Engineer: The target is a NIPSNAP family protein from Micromonospora, and the binder is an antibody Fv.

Target sequence: MRTVQIRTYSVRKGRLDEWVQAWRTLVVPLRREFGFEVHGSWVDRERDAHVWVISYDGDQSFEEANAAYWASPQRKQLGLDPGEFLVGEEVRTVEQVL

Starting design: VH: EVQLVQSGAEVKKPGASVKVSCKASGYTFTSFYMHWVRQAPGQGLEWIGYINPKYGETTYRRKFQGRVTMTADTSTSTVYMELSSLRSEDTAVYYCAREISDTFFRGLEYWGQGTLVTVSS VL: DVQVTQSPSSLSASVGDRVTITCRSSQSTLKPDFPYYTSWYLHKPGKAPQLLIYENSERASGVPDRFSGSGSGTDFTLTISSLQPEDFATYYCQQANFFSSTFGQGTKVEIK

A model of the two together, with the target as the first chain:
Amino acid sequence: MRTVQIRTYSVRKGRLDEWVQAWRTLVVPLRREFGFEVHGSWVDRERDAHVWVISYDGDQSFEEANAAYWASPQRKQLGLDPGEFLVGEEVRTVEQVL
Amino acid sequence: EVQLVQSGAEVKKPGASVKVSCKASGYTFTSFYMHWVRQAPGQGLEWIGYINPKYGETTYRRKFQGRVTMTADTSTSTVYMELSSLRSEDTAVYYCAREISDTFFRGLEYWGQGTLVTVSS
Amino acid sequence: DVQVTQSPSSLSASVGDRVTITCRSSQSTLKPDFPYYTSWYLHKPGKAPQLLIYENSERASGVPDRFSGSGSGTDFTLTISSLQPEDFATYYCQQANFFSSTFGQGTKVEIK
Repeated sequence: MRTVQIRTYSVRKGRLDEWVQAWRTLVVPLRREFGFEVHGSWVDRERDAHVWVISYDGDQSFEEANAAYWASPQRKQLGLDPGEFLVGEEVRTVEQVL
Repeated sequence: EVQLVQSGAEVKKPGASVKVSCKASGYTFTSFYMHWVRQAPGQGLEWIGYINPKYGETTYRRKFQGRVTMTADTSTSTVYMELSSLRSEDTAVYYCAREISDTFFRGLEYWGQGTLVTVSS
Repeated sequence: DVQVTQSPSSLSASVGDRVTITCRSSQSTLKPDFPYYTSWYLHKPGKAPQLLIYENSERASGVPDRFSGSGSGTDFTLTISSLQPEDFATYYCQQANFFSSTFGQGTKVEIK
């Protein structure tokens, strides 16, 4: 069963473009390697927010697949520490209707 | 050998500010986040926040937002925590603590000796 | 902020006993994008806290193998397989990610 999440990150002031560049070049390919689909990504520059949509439709639950991604040596080797860029997250699990 | 050495005890009146220092040695100062944790008498440990000493970027627990400021001086390998508008409930031992890892928050391996801050009228 | 509750608040035990302390959170550590990790600390009066377990189950350097951590989701456990006299202390769990950290209220372990 496919699980779809809308993720909104609040980004530290002045770090939005740097974060999105790192996310696009480092995170997106690795998420795809781990079986996730990335459907789109947007920025709200007034609020320093980065929004993106991710899904997983595999043998594990989304939560199990996400934990495996974060535990992986490949994620650690990216050298990308979200704590340097982000001040918060909001994650919504949603049902696709279109 | 990793060491974190804090400034000495402070006695303050309500409404004042306090600035506690934490001097680090034995590792690459800019490579690890530094946290502050306090313990009021008879209470448990309470996390205050952290600073990335490389960039000066901070995250504070919501209840301290607006009253705490953390800074880092890379030339002296020293982190500071300033708490303003002191109240009697801010009486506590304040600790600096370094993360075990340089990538993700996983646990606080090295701790300073603690700084007692007493707020009394 | 995640609410974190330890149980029991205190316990009395004899040297050699197996001791178990539980840490529960109001939020699953597996559901957010950025995972929460549980760590465990030993704290004695007049001393700085000592890290025992990090990343849910990894023993910190120099920590005896009688200390172990386990769990997932909202429930985590510290186990001391054979209590020693030096293990009299207050134990804290901490659940944290990049954005927040919460300590449990502590468990005081007293030697009978």

What is the site like?

Analyst: It spans target strands carrying R7, Y9 and V87 to E89, helices carrying R15, N66, W70 and P82 to E84, and loop residues including R12, D81 and L86. Binder residues are labelled VH or VL, and unlabelled ones belong to the target. Numbering runs sequentially along each chain. All structures and binding outcomes here are computational estimates, and none has been measured.

Engineer: What does VH Y33K + VL L30H + VL F34R do to the starting design?

Analyst: It ranks far worse. In the start, VL F34 nestles among target Y9, W70, P82, L86 and E89, VH Y33 hydrogen-bonds to D81 and the E84 backbone, and VL L30 grazes E63. The variant cannot be placed reliably. Arginine plausibly suits the largely nonpolar pocket poorly, though any of the substitutions could contribute.

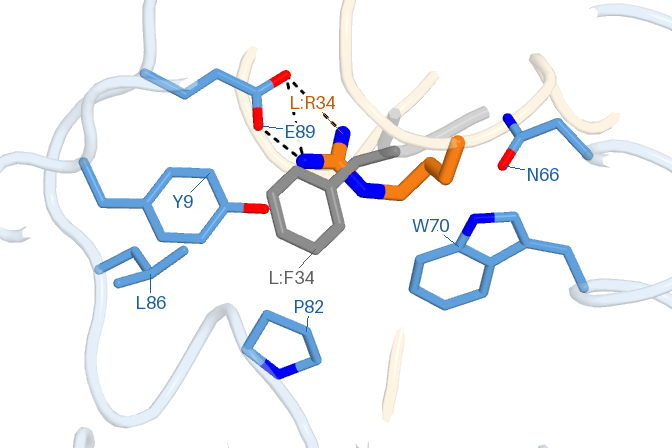
VL F34R near target Y9, W70 and L86, with the old side chain gray, the new one orange and target residues blue. Here and below, any dashes link polar atoms that lie close in one sampled model; a bond that most other predictions lack is treated as absent in the text.

Engineer: And VL F99A alone?

Analyst: That is expected to reduce affinity sharply. VL F99 lies along the target from L86 to E89, and with alanine no dependable binding mode emerges. A methyl group is probably too small to cover that stretch.

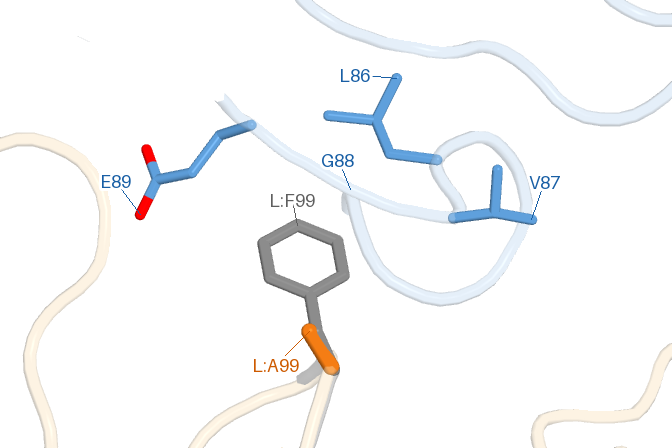
VL F99A, overlaid on the earlier pose, beside target L86 to E89.

Engineer: How does VH Y33E + VH T58I + VL D33L fare?

Analyst: The calculation strongly disfavors it. VL D33 forms salt bridges with target R7 and R31 and hydrogen bonds with Y9 and W70, which a leucine side chain cannot do. VH Y33E may put an acid against D81, while VH T58 binds R12 through its backbone. With the variant's placement uncertain, lost polar bonds and repulsion are only likely explanations.

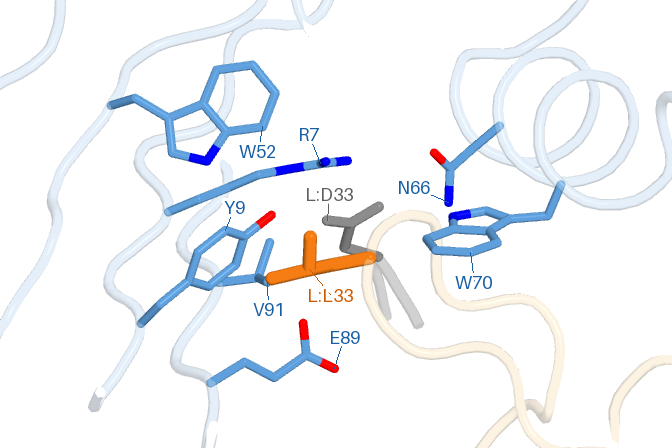
VL D33L, overlaid on the earlier pose, near target R7, Y9 and W70.

Engineer: What about VH Y33L + VL D33N + VL Y37N?

Analyst: It ranks about the same, so the start remains the running best. VL N33 trades the salt bridges for hydrogen bonds to target R7 and R31, and bonds to E89, whose negative charge the aspartate shares. VH L33 loses the tyrosine's contacts, and VL N37 loses a faint touch on W70. A neutral polar residue seems acceptable at VL 33, although gains and losses may cancel.

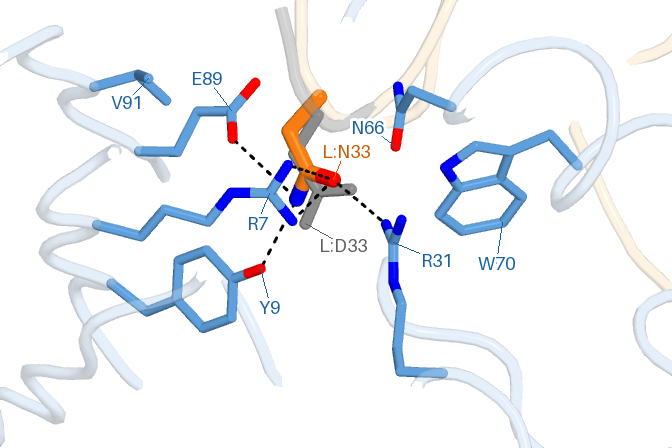
VL D33N among target R7, Y9, R31 and E89.

Engineer: The next step is VL F99L. What happens?

Analyst: It ranks better and becomes the running best. Leucine keeps the contacts with target V87, G88 and E89, while neighbouring VL F98 takes over L86. Elsewhere, VH Y55 eases away from E84. This position appears to need nonpolar bulk without needing a ring.

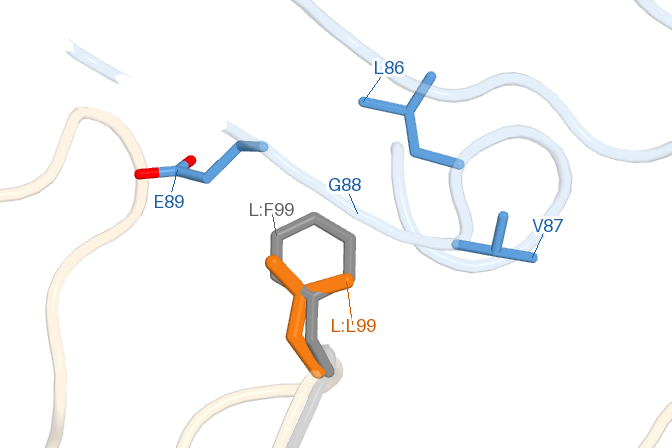
VL F99L against target L86 to E89.

Engineer: Building on that, VH E57T + VL F34Y + VL L99I?

Analyst: The calculation disfavors it. VH T57 gives up a salt bridge with target R12 and gains a hydrogen bond to E84. VL Y34 keeps the pocket contacts and adds a backbone hydrogen bond to E89, while VL I99 loses V87. The losses may outweigh these gains and some extra VH packing on D81 and E84, but no cause is isolated.

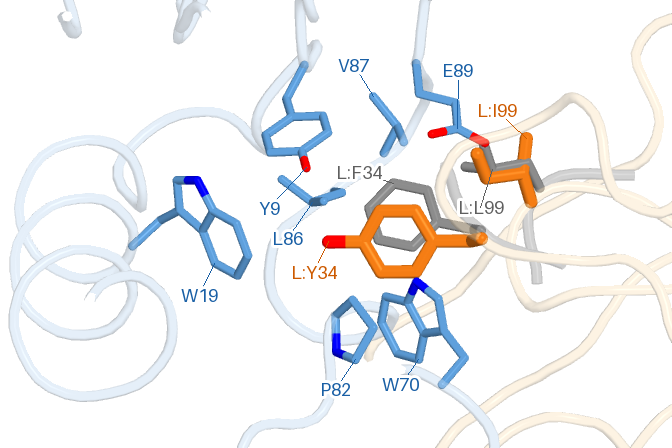
VL F34Y + VL L99I near target Y9, W70, V87 and E89.

Engineer: What comes of VH F104A + VL F34I + VL P35S?

Analyst: It ranks far worse, with no convincing complex. In the running best, VL F34 and VL P35 both rest against target W70, and VH F104 only brushes D81. Removing the rings beside W70 plausibly undoes a close fit there.

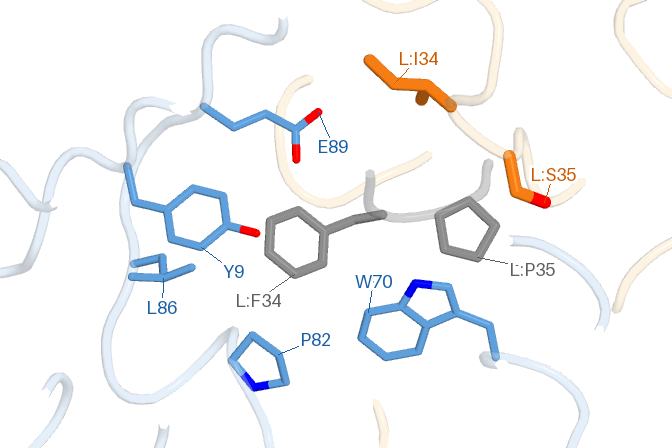
VL F34I + VL P35S, overlaid on the earlier pose, near target Y9, W70 and P82.

Engineer: And VL F98P by itself?

Analyst: In this design it is expected to reduce affinity greatly. VL F98 covers target P82, G83 and L86, and the proline variant has no trustworthy placement. Proline is shorter and constrains the backbone, which the surrounding residues may not accommodate here.

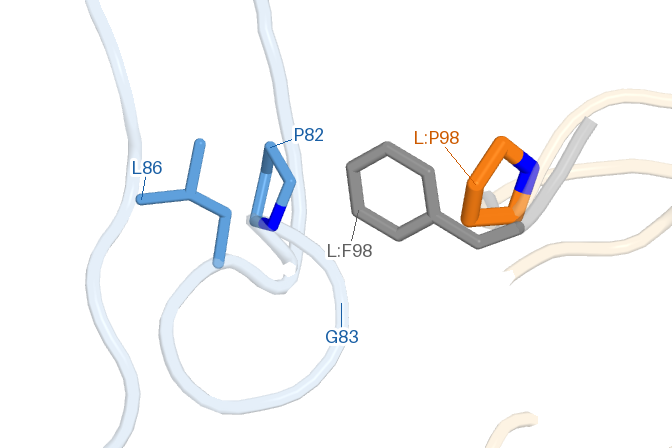
VL F98P, overlaid on the earlier pose, beside target P82, G83 and L86.

Engineer: How does VH E57Y + VL P35W compare?

Analyst: It ranks far worse. VH Y57 still lies against target R12, touches E84 and hydrogen-bonds to R15, but the salt bridge is gone. VL W35 contacts W70 as proline does, and VH R106 now sits near the similarly positive K76. Poorer charge pairing, or strain from the extra bulk, could be responsible.

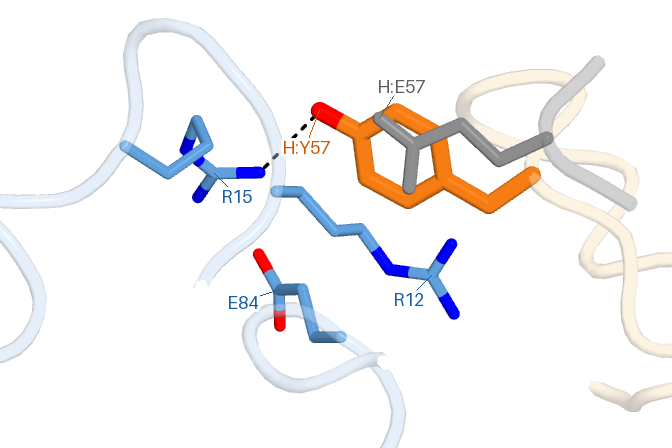
VH E57Y near target R12, R15 and E84.

Engineer: What of VH T59Y + VL D33Y + VL P35L?

Analyst: It is heavily disfavored, and its binding mode is unresolved. VH T59 has little contact with target R12 to lose, whereas VL D33 pairs with R7 and R31 and VL P35 leans on W70. Tyrosine may be too bulky for the aspartate's polar niche, though the other substitutions could matter too.

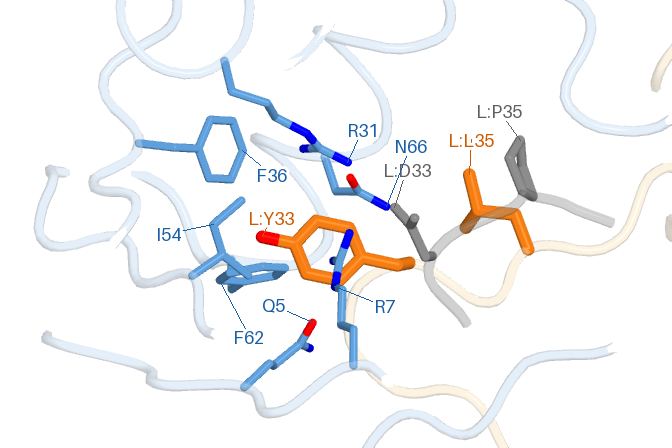
VL D33Y + VL P35L, overlaid on the earlier pose, near target R7, R31 and N66.

Engineer: What does VH Y55R do?

Analyst: The ranking is essentially unchanged, so it is not kept. Tyrosine skims target E84, while arginine packs against it and forms a salt bridge. It also approaches R15, so repulsion may offset the attraction.

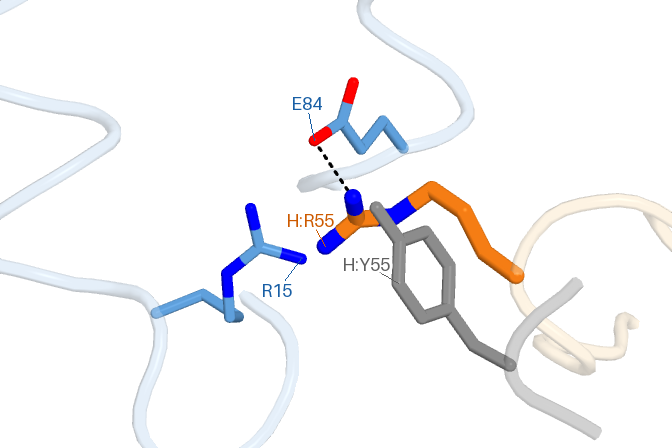
VH Y55R with target R15 and E84.

Engineer: And VH Y33F + VL F34R + VL F98L?

Analyst: This step ranks far worse and yields no reliable pose. It removes the VH Y33 hydroxyl, which can account for the hydrogen bond to the target G83 backbone, and trims the side chain covering P82 and L86. It also puts a charge in the VL F34 pocket again, a reasonable but unproven suspect.

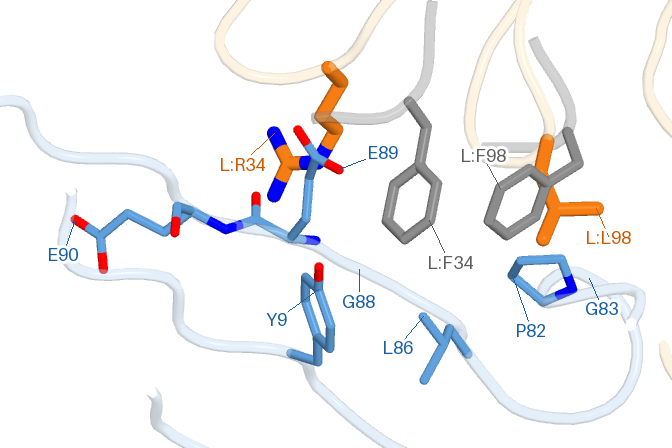
VL F34R + VL F98L, overlaid on the earlier pose, near target Y9, P82 and L86.

Engineer: Where does VH T103N + VL D33F + VL F34H land?

Analyst: The calculation strongly disfavors it and cannot settle on a complex. VH T103 is marginal, just reaching target D81. More likely causes are a nonpolar ring replacing the acid beside R7 and R31, and a smaller, more polar ring in the pocket by Y9 and W70.

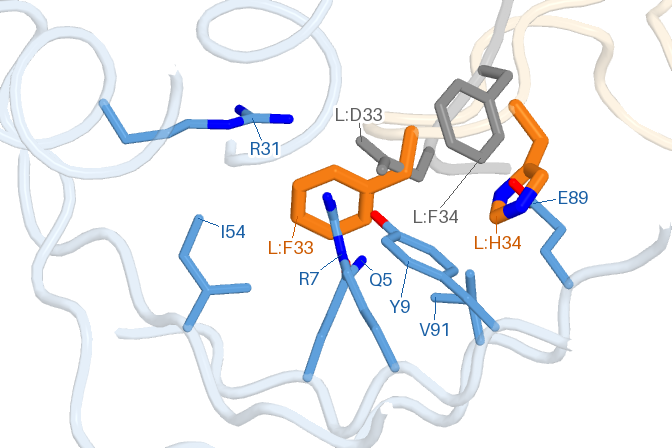
VL D33F + VL F34H, overlaid on the earlier pose, near target R7, Y9 and R31.

Engineer: How about VH Y33F + VH Y55R + VH D102G?

Analyst: That is expected to enhance affinity, and it becomes the running best. VH F33 packs against target G83 in place of hydrogen bonding to it. VH R55 lies along R15 despite their like charges, and VH 102 has no stable contact before or after. These contacts don't clearly explain the gain. VH Y55R alone is neutral, which points to the other substitutions or to the combination.

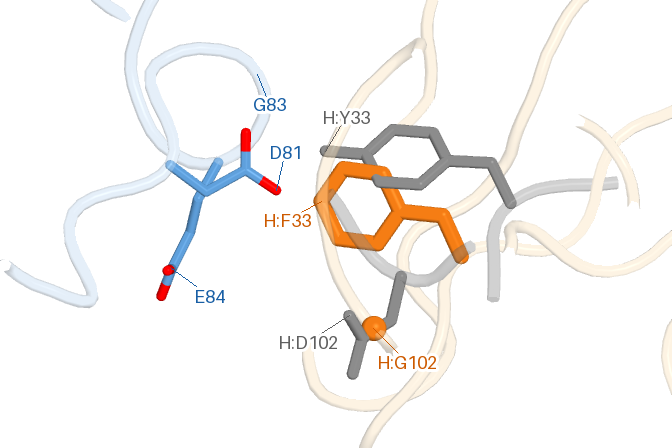
VH Y33F + VH D102G with target D81, G83 and E84.

Engineer: From there, VH E57W + VL L30N?

Analyst: It ranks far worse. VH W57 spreads over target R12, R15 and E84 but forfeits glutamate's salt bridge, here with R15. VL N30 keeps A67 and adds E63, while VH F33 and VH R55 lose their packing on G83 and R15. Added surface seems a poor exchange for an acid beside these arginines.

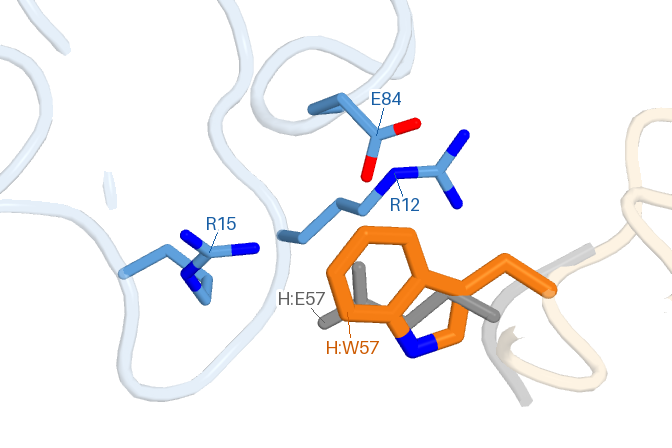
VH E57W near target R12, R15 and E84.

Engineer: What happens with VH G107S + VL F98P?

Analyst: It is strongly favored and becomes the running best. VL P98 keeps target P82 but releases G83 and L86, and VH 107 makes no lasting contact either way. Around them, VH Y50 gains a hydrogen bond to the G83 backbone, VH F104 moves from W70 and P82 to G79 and L80, and VL D33 loses its salt bridge with R31. Since the same proline is strongly disfavored earlier, the VH substitutions made since may let the loops settle differently.

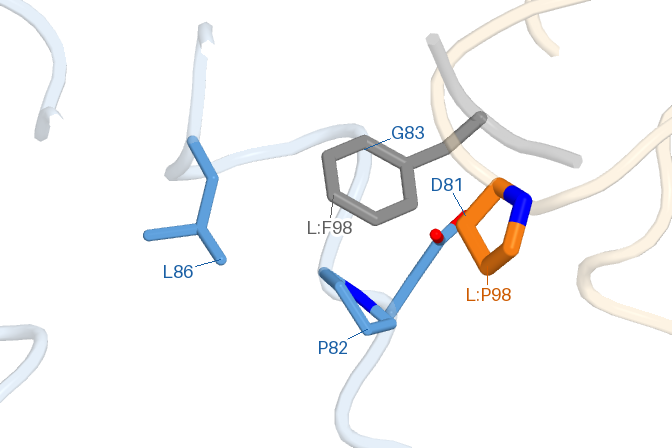
VL F98P near target D81, P82, G83 and L86.

Engineer: And VH E57D + VL P32G + VL Y37K?

Analyst: Predicted affinity holds about level, so the running best stays. VH D57 remains against target R12 without the R15 salt bridge. VL G32 loses proline's packing on F62 and E63 and its backbone bonds to R7 and N66, while VL 37 stays at the fringe of W70 and A71. The contacts don't reveal why these losses cost so little.

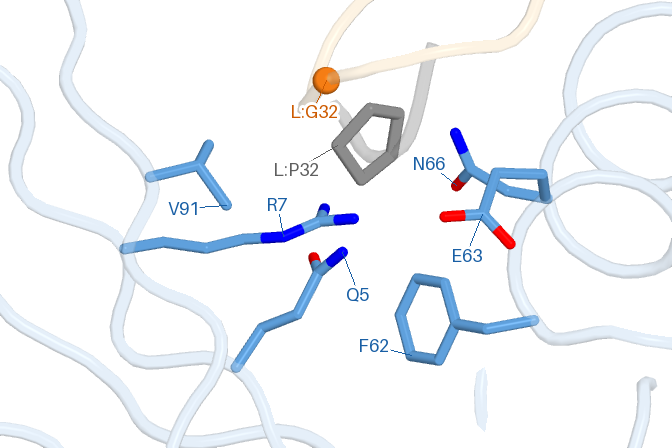
VL P32G near target R7, F62, E63 and N66.

Engineer: What does VL P98F do?

Analyst: It ranks worse, so proline stays. Phenylalanine touches target W70 as well as P82, but VH F105 loses W70 and VL K31 loses a backbone bond to N66. This isolates a benefit of proline in the present background, perhaps because it leaves room for the VH loop.

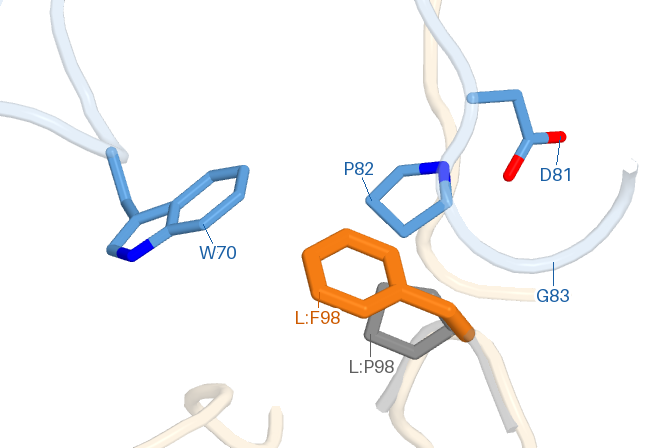
VL P98F near target W70, P82 and G83.

Engineer: Which design is best overall?

Analyst: The one carrying VH Y33F + VH Y55R + VH D102G + VH G107S + VL F98P + VL F99L. It ranks far better than the start, and its interface is predicted with confidence.

Its sequence: VH: EVQLVQSGAEVKKPGASVKVSCKASGYTFTSFFMHWVRQAPGQGLEWIGYINPKRGETTYRRKFQGRVTMTADTSTSTVYMELSSLRSEDTAVYYCAREISGTFFRSLEYWGQGTLVTVSS VL: DVQVTQSPSSLSASVGDRVTITCRSSQSTLKPDFPYYTSWYLHKPGKAPQLLIYENSERASGVPDRFSGSGSGTDFTLTISSLQPEDFATYYCQQANPLSSTFGQGTKVEIK

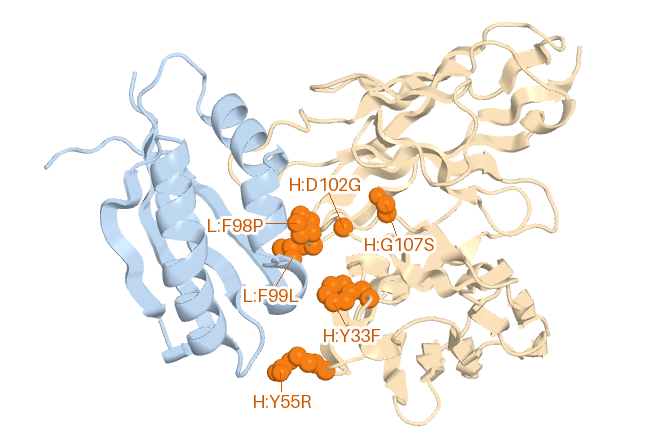
The whole final complex, with the target pale blue, the binder pale orange and side chains that differ from the start as orange spheres.

Engineer: So what does this target want from a binder?

Analyst: The predictions favor a nonpolar core, with VL F34 in the pocket of target Y9, W70, P82 and L86, VL P35 and VH F105 against W70, and VH F104 over G79 to D81. At VL 99, along L86 to G88, leucine ranks above phenylalanine and alanine far below. VL 98 depends on context: proline is favored only alongside the VH substitutions.

Around that core, they favor a small polar residue, aspartate or asparagine, at VL 33 and an acid at VH 57 near target R12 and R15. The best model also has VL backbone bonds to N66 and pairs VH R106 with D81 and VL E55 with K76.

They disfavor bulky hydrophobic or aromatic residues at VL 33, replacements for VL F34 or VL P35, and aromatics at VH 57. Those warnings all come from combined substitutions, so they are less certain than the preferences at VL 98 and VL 99.